The target is the fatty acid-binding protein Fh15-like from the brittle star Amphiura filiformis, and the binder is a nanobody. Both chains are numbered sequentially from the first residue shown.

Target sequence: MATVNLTGKWKEDRSENKEAFLKKMGTPEEKVATFAAFKPACEMIHEGENITLKMLTPDGKTMSETKFTIGTPYTPVLPDGVPSLGELISTFVDGGKVMLTKTTSEKVDFNDYTYLEPNGDLKVVQKSGDVTSTSFWTKM

Starting nanobody sequence: EVQLVESGGGLVQAGGSLRLSCAASGSTFRAIAMGWYRQAPGKQRVVVASILNDGTTVYSNSVKGRFTISRDNAKNTVYLQMNSLKPEDTAVYYCWLPLSIFHDYWGQGTQVTVSS

Folding the sequences together gives this model.
């Protein structure tokens, strides 16, 4: 199936409802303000069904790297201080236009919809229960 | 592995100032933030200030406008400038580094005592 190509270096520009979402996901109260202020940067290398995701420092150094295959469960490698959601699976939906990432555990209600916008930006919508956070990312 | 060494605590009268320092060694570039906890006797620990890896600062409401966190990247050192100190600021102050899912790193702490 043809999909959008997510290759690029991406920086979160802004977000909506991030504190509420972090709280919903169990982030310790004392860390919420700090983590809500964090604007991640990443590099995605999207080659067929294989994706390499690197989390980056502001000056472009790799903080963590996760390699995964669409449709195959994986456990992300995260920067220190970022809480783990456990095992995930990523698939393309909406005719290959949206990458949906879900937890494989029934105990964690988490869904991430990553959209490549017509202008070349990313929109990332994260949902847990009735709490939604949206973030907007630009190419670096 | 990371080691954190705090300094700068002491006894000060209300209205006074102190500057805390935290030198970090080891591999700290993977962390998204550094900061300061404090814990008063019989109280829960709280984060009073943090600085993100892009320089963004976050403060608790109780210290905003009085405390300033800063970072010297060349020395891998984080500072907490504490002005207009109040007796309720009395606590052990810990340098904080959230490097692990299960463990935040912190040092042994430095006592700050603010007298009336």
């Amino acid at each position: 199936m043809a999909t959008v190509n997510l290759t690029g270096k991406w920086k979160e520009d802004r977000s909506e409802n991030k504190e509420a979402f972090l709280k919903k996901m169990g982030t310790p109260e004392e860390k919420v303000a700090t983590f809500a202020a964090f604007k991640p940067a990443c590099e995605m290398i999207h080659e067929g069904e294989n994706i390499t995701l690197k989390m980056l420092t502001p000056d472009g150094k790799t903080m963590s790297e996760t390699k995964f295959t669409i449709g195959t469960p994986y456990t992300p490698v995260l920067p220190d201080g970022v809480p783990s959601l456990g095992e995930l699976i990523s698939t393309f939906v909406d005719g290959g236009k949206v990458m949906l990432t879900k937890t494989t555990s029934e105990k964690v209600d988490f869904n991430d919809y990553t959209y490549l916008e017509p202008n070349g930006d990313l929109k990332v919508v994260q949902k847990s229960g009735d709490v939604t956070s949206t973030s907007f990312w630009t190419k670096m | 592995e990371v080691q954190l060494v705090e300094s700068g605590g002491g006894l000060v009268q209300a209205g006074g100032s102190l500057r805390l320092s935290c030198a970090a060694s080891g591999s700290t570039f993977r962390a998204i933030a550094m900061g300061w906890y404090r814990q008063a006797p019989g109280k829960q620990r709280v984060v009073v200030a943090s600085i993100l890896n892009d320089g963004t600062t976050v403060y608790s409401n109780s210290v905003k406008g009085r405390f300033t966190i800063s970072r010297d990247n060349a020395k891998n050192t984080v500072y907490l400038q504490m002005n207009s100190l109040k007796p309720e600021d009395t606590a052990v102050y810990y340098c904080w580094l959230p490097l692990s899912i299960f463990h935040d790193y912190w040092g042994q702490g430095t006592q700050v005592t603010v007298s009336s």

All structures and binding changes described here come from a computational model; none was measured in an experiment.

## F29Y + L99F

In silico, F29Y + L99F should raise affinity for the target, by a clear margin over the starting design. Both residues sit in binder loops, position 29 in CDR1 and position 99 in CDR3. Phe29 had only light contact with target Thr57, Thr62 and Met63, and Tyr29 stayed similarly loose, now near Lys61 as well. Leu99 rested against target Asp80, and Phe99 did the same. Tyrosine adds a polar hydroxyl to an aromatic ring, which may suit this mixed surface, but the two changes came together and neither can be given the credit. Both were carried forward.

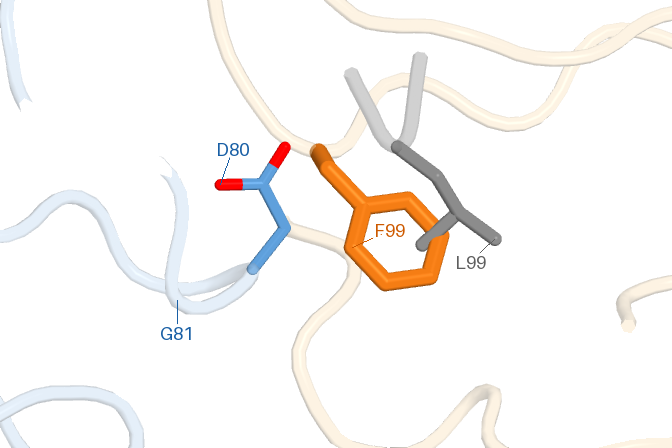
Close-up of L99F with target residues Asp80 and Gly81; the old side chain is gray, the new one orange and the target blue. These views use one predicted model apiece and draw its polar contacts as dashes; the text counts only contacts that most of the models share.

## A33P + I101L

The variant A33P + I101L gave a large predicted loss of affinity against the best design so far, so it was dropped. Ala33, in CDR1, lay lightly beside target Thr34. Ile101, in CDR3, nestled against target Thr27 and Phe35, while its backbone hydrogen-bonded to Lys31. The model found no placement it could trust for the new pair, so there are no new contacts to compare. Proline restricts the backbone, which may have disturbed CDR1, but the pair doesn't show which change did the harm.

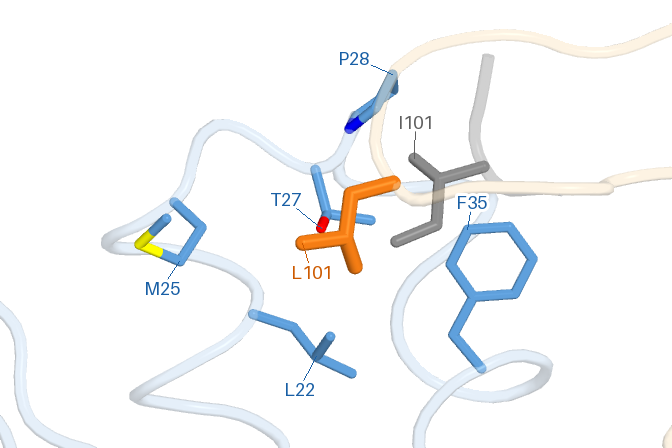
Close-up of I101L with target residues Leu22, Met25, Thr27, Pro28 and Phe35.

## R30M + H103A

Consider R30M + H103A. Relative to the best design so far, the predicted affinity was lowered, though not drastically, and the changes were not kept. Arg30, in CDR1, hydrogen-bonded through its side chain to the backbone of target Met63 and Pro79, and also lay against Met63 and Asp80. Met30 kept only the Met63 contact. In CDR3, His103 had a hydrogen bond to Asp80 that Ala103 could not make. Both changes removed polar side chains from beside an acidic residue, a plausible reason for the loss, but their shares can't be separated.

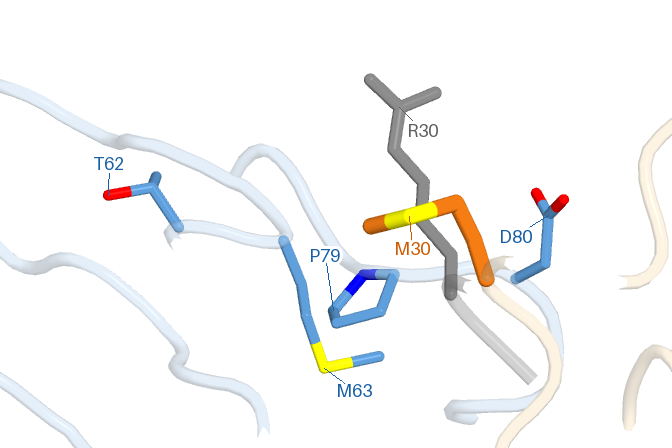
Close-up of R30M with target residues Thr62, Met63, Pro79 and Asp80.

## F99N + F102I

Judged against the best design so far, F99N + F102I conferred essentially no change in predicted binding, and the best design stayed as it was. Both positions are in CDR3. Phe99 had been in contact with target Asp80, and Asn99 only grazed Asp80 and Gly81. Phe102 had covered target Pro28, and Ile102 had no lasting contact at all. Elsewhere, Arg30 and Ile32 gained backbone hydrogen bonds with Asp80, while Ile101 lost its backbone hydrogen bond to Lys31. These gains and losses may have offset each other.

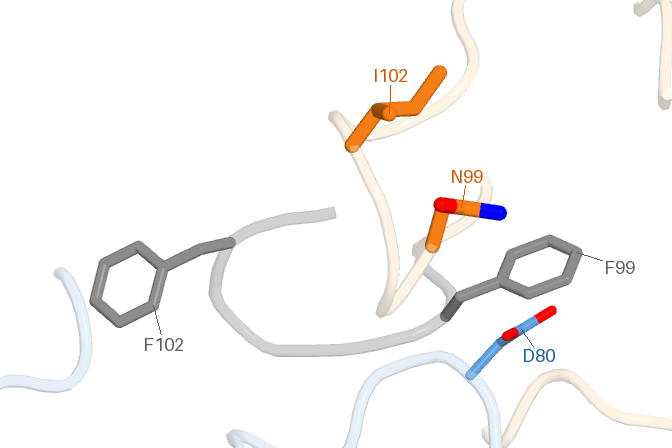
Close-up of F99N and F102I beside target residue Asp80, with the old binder laid onto the new pose.

## P98V + H103L

In silico, P98V + H103L should lower affinity for the target sharply, and the variant was set aside. Pro98, in CDR3, touched target Phe35, and Val98 still did. His103 lost its hydrogen bond to Asp80, and Leu103 leaned on Pro79 and Val82 instead. The binder also settled differently: Arg30 left Met63, Ile32 left Phe35 and framework Val47 left Glu30. Leucine cannot replace histidine's hydrogen bond, which may have contributed, but this pair alone doesn't show how much each change mattered.

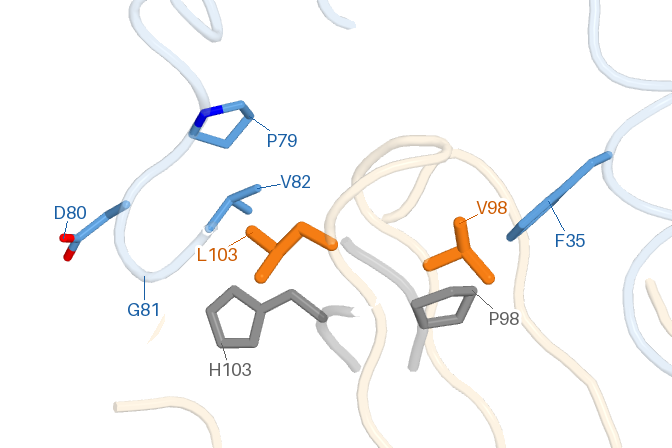
Close-up of P98V and H103L with target residues Phe35, Pro79, Asp80, Gly81 and Val82.

## D104E

The variant D104E gave a large predicted loss of affinity, and Asp104 was retained. This CDR3 residue formed a salt bridge with target Lys31, and Glu104 formed one too. The charge was therefore preserved, yet the binder moved, and Arg30 lost Met63 while Trp96 and Pro98 both lost Phe35. Glutamate is longer than aspartate by one carbon, so the extra length may have pushed the neighboring contacts out of place.

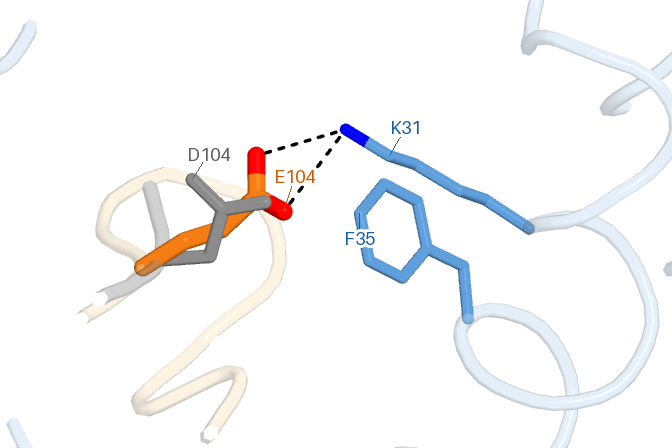
Close-up of D104E with target residues Lys31 and Phe35, with the old binder laid onto the new pose.

## L52A

Consider L52A. Relative to the best design so far, the predicted affinity was lowered by a wide margin, and the change was not kept. Leu52, in CDR2, sat against target Ala37 and Phe38, a greasy patch. Ala52 had no lasting contact with the target, and contacts made by Arg30, Trp96 and Phe102 disappeared as well. The likely reason is size: alanine is too short to fill the space leucine had occupied.

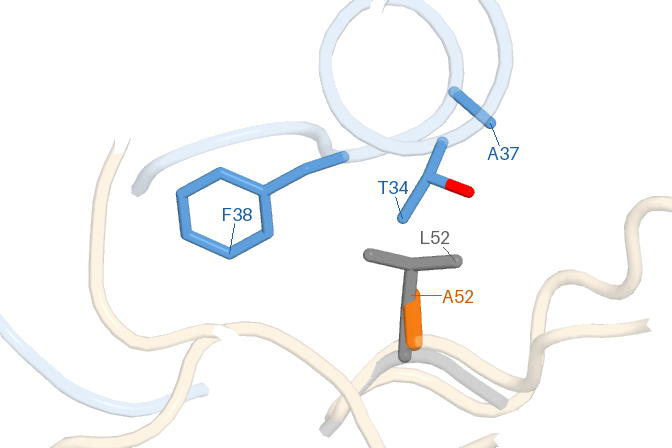
Close-up of L52A with target residues Thr34, Ala37 and Phe38.

## A33H

Judged against the best design so far, A33H conferred much weaker predicted binding, and Ala33 stayed. His33 actually touched more of the target than alanine had, reaching Thr34 and Phe35. But the binder shifted, and Ile32 and Trp96 both lost their contact with Phe35, as Arg30 did with Met63. Histidine is far bulkier than alanine, so it may have won its own contacts by displacing better ones.

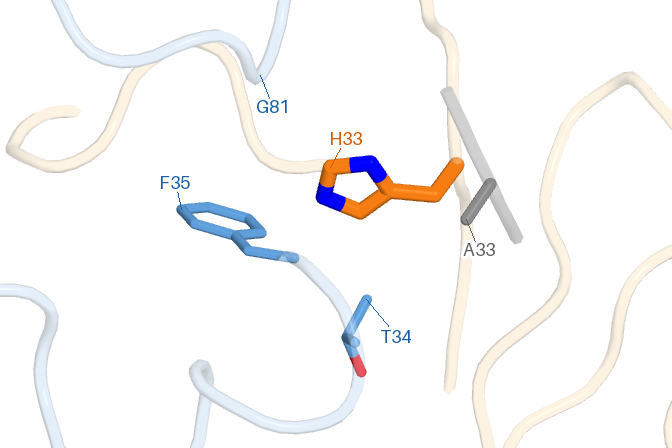
Close-up of A33H with target residues Thr34, Phe35 and Gly81.

## P98V

In silico, P98V should lower affinity for the target, again by a large margin, and it was not carried forward. This change had appeared earlier beside H103L; here it stood alone, showing that it is enough to cause a large predicted loss. Val98 still met target Phe35, so the direct contact doesn't explain the result. Ile32 lost Phe35, Val47 lost Glu30 and Val58 lost Ala33. Valine lacks proline's rigid ring, so a change in the shape of CDR3 is one possible cause.

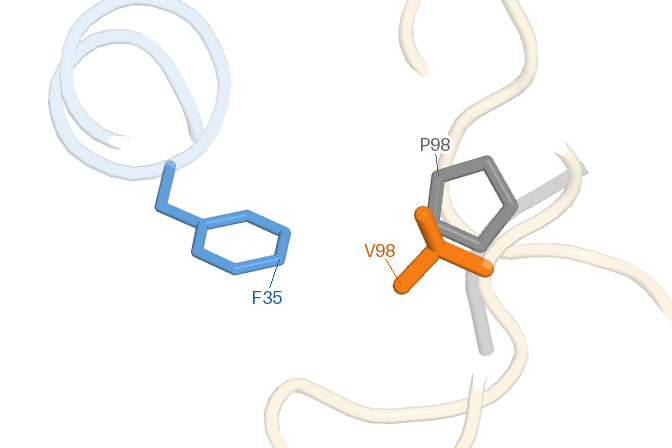
Close-up of P98V with target residue Phe35.

## S50L

The variant S50L gave a large predicted loss of affinity, leaving the best design unchanged. Ser50, in CDR2, hydrogen-bonded to target Thr34 and lay close against it. With Leu50 the model offered no reliable placement, so the new contacts can't be read. Leucine is larger than serine and has no polar group in its side chain, so it could not have kept that hydrogen bond.

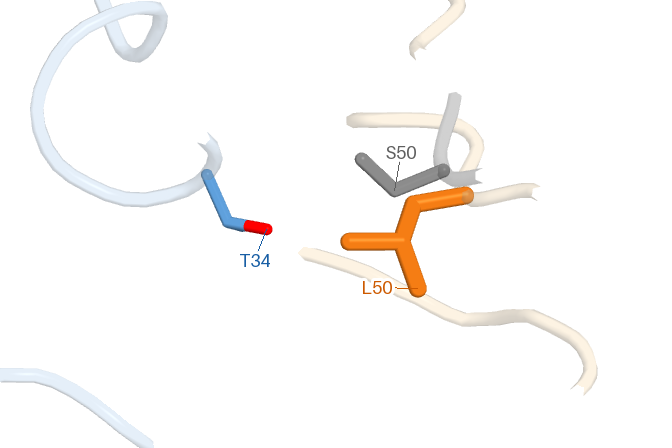
Close-up of S50L with target residue Thr34.

## N53D + T56Q

Consider N53D + T56Q. Relative to the best design so far, the predicted affinity was much lowered, and neither change was kept. Both positions are in CDR2. Asp53 still rested on target Pro58, as Asn53 had. Gln56 gained a side-chain hydrogen bond to the backbone of Ala37, where Thr56 had made only slight contact. The local picture therefore looks no poorer. The losses lay elsewhere, at Arg30, Trp96 and Phe99, and the contacts don't say why or which change was responsible.

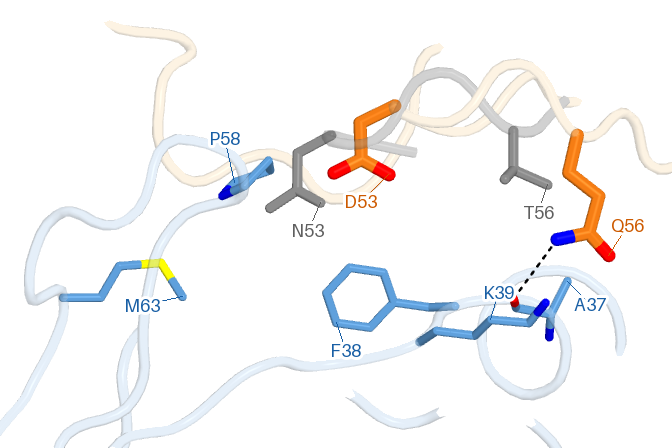
Close-up of N53D and T56Q with target residues Ala37, Phe38, Lys39, Pro58 and Met63.

## A33N

Judged against the best design so far, A33N conferred far weaker predicted binding, and alanine was again retained. Ala33 had only light contact with target Thr34, and the model gave no dependable placement for the Asn33 version. Asparagine is larger and more polar than alanine. As with histidine here, the extra bulk may be poorly tolerated.

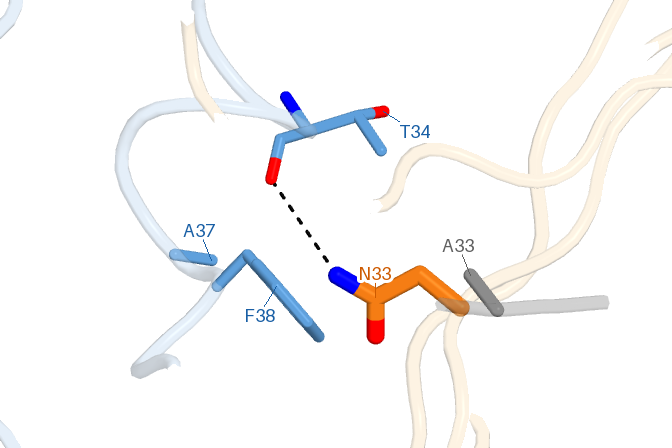
Close-up of A33N with target residues Thr34, Ala37 and Phe38.

## F102D

In silico, F102D should raise affinity for the target by a clear margin, and it joined the best design so far. Phe102, in CDR3, had covered target Pro28. Asp102 gave that up and made only slight contact with Lys31, while neighboring Ile101 gained contact with Pro83. Since aspartate and lysine carry opposite charges, a mild attraction may have helped, though the contact is too light to be sure.

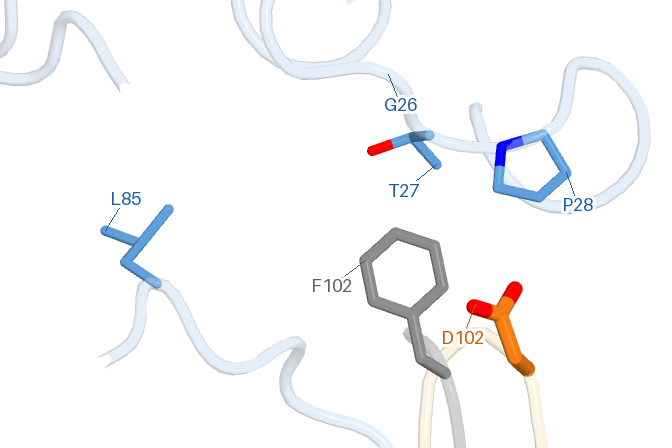
Close-up of F102D with target residues Gly26, Thr27, Pro28 and Leu85.

## F99V

The variant F99V gave a plain predicted loss of affinity, so Phe99 remained. In the best design so far, Phe99 shared a backbone-to-backbone hydrogen bond with target Gly81. Val99 lost it and leaned on Val82 instead, the binder shifted, and contacts from Tyr29, Arg30 and Val58 went missing. Valine is smaller than phenylalanine and has no aromatic ring, so it may hold this stretch of CDR3 less firmly.

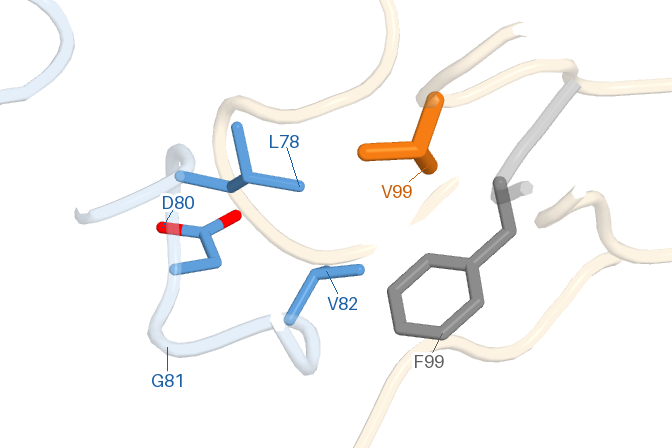
Close-up of F99V with target residues Leu78, Asp80, Gly81 and Val82.

## I32E

Consider I32E. Relative to the best design so far, the predicted affinity was lowered severely, and the change was rejected. Ile32, in CDR1, lay against target Phe35, Phe38 and Gly81, with a backbone-to-backbone hydrogen bond to Asp80. Glu32 kept only Phe38 and gained a side-chain hydrogen bond to the backbone of Lys39, while the binder moved. A charged side chain is a poor match for two phenylalanines, and the new hydrogen bond evidently did not compensate in the model.

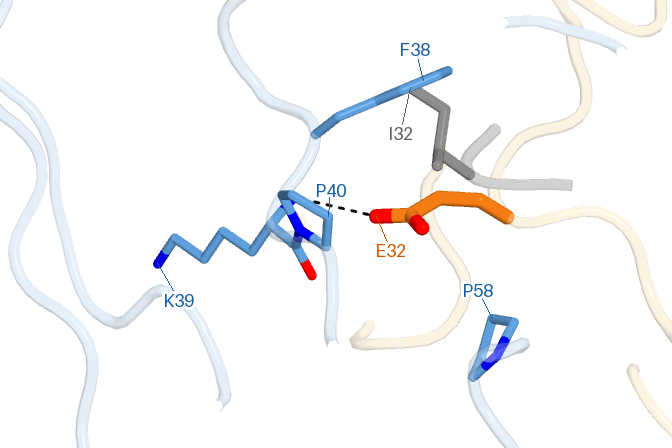
Close-up of I32E with target residues Phe38, Lys39, Pro40 and Pro58, with the old binder laid onto the new pose.

## D104G

Judged against the best design so far, D104G conferred much weaker predicted binding, and Asp104 was kept. Gly104 has no side chain to pair with target Lys31, so the salt bridge vanished and nothing lasting replaced it. Tyr37 also lost Glu30, and Trp96 lost Thr34. The missing negative charge is the simplest explanation.

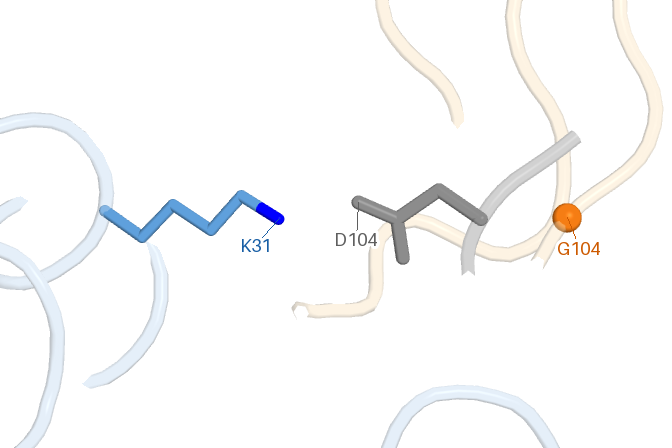
Close-up of D104G with target residue Lys31.

## Y29E + D104L

In silico, Y29E + D104L should lower affinity for the target by a large margin, so the best design was left as it stood. Tyr29 had rested on target Thr57 and Lys61, whereas Glu29 made only glancing contact there. Leu104 cannot form the salt bridge with Lys31, and Ile101 lost Thr27, Pro28 and Phe35. Losing the acid at 104 was enough for a large predicted loss in the glycine variant, so it probably accounts for much of this one. The effect of Y29E can't be isolated.

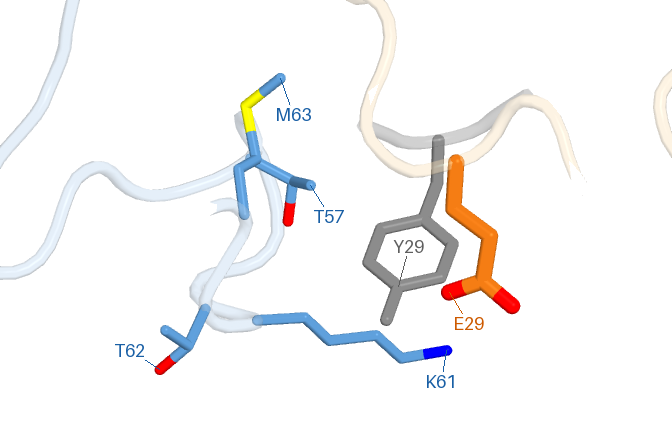
Close-up of Y29E with target residues Thr57, Lys61, Thr62 and Met63.

## The final design

The overall best is the starting nanobody with F29Y, L99F and F102D, and its predicted affinity is far better than that of the starting design.

Final nanobody sequence: EVQLVESGGGLVQAGGSLRLSCAASGSTYRAIAMGWYRQAPGKQRVVVASILNDGTTVYSNSVKGRFTISRDNAKNTVYLQMNSLKPEDTAVYYCWLPFSIDHDYWGQGTQVTVSS

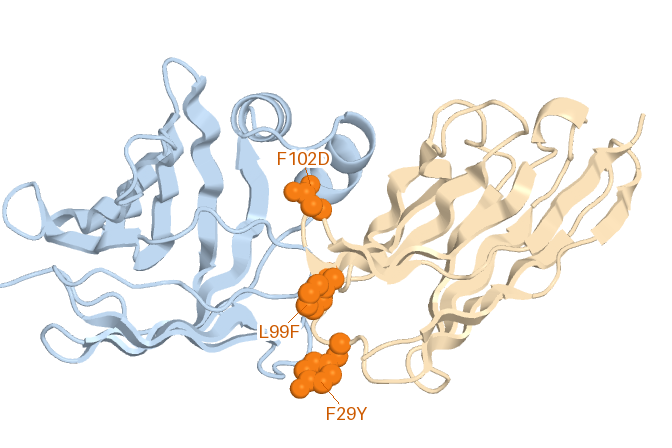
The whole final complex, with the target in pale blue, the binder in pale orange and the side chains that differ from the start as orange spheres.

## What this target wants from a binder

The predictions favor a greasy core flanked by a few well-placed polar contacts. Ile32 and Leu52 cover Phe35, Phe38 and Ala37, so these positions call for sizable, uncharged, greasy side chains; glutamate at 32 and alanine at 52 both fared badly. Position 50 favors small, polar serine beside Thr34.

Asp104 is the key charge, paired with Lys31. Glycine removed that pairing and glutamate kept it, yet both were predicted to be far worse, so length appears to matter as well as charge. At 102, aspartate was favored over phenylalanine.

Position 33 should stay small: histidine and asparagine each failed alone in the model, and proline failed in a pair. Pro98 is also best left alone, even though valine kept its contact. Phe99 was favored over valine, but asparagine there, paired with F102I, cost nothing overall, so the need for an aromatic is less certain.

Tyr29, Arg30 and His103 look useful, but they were changed only alongside other residues, so their individual value remains open.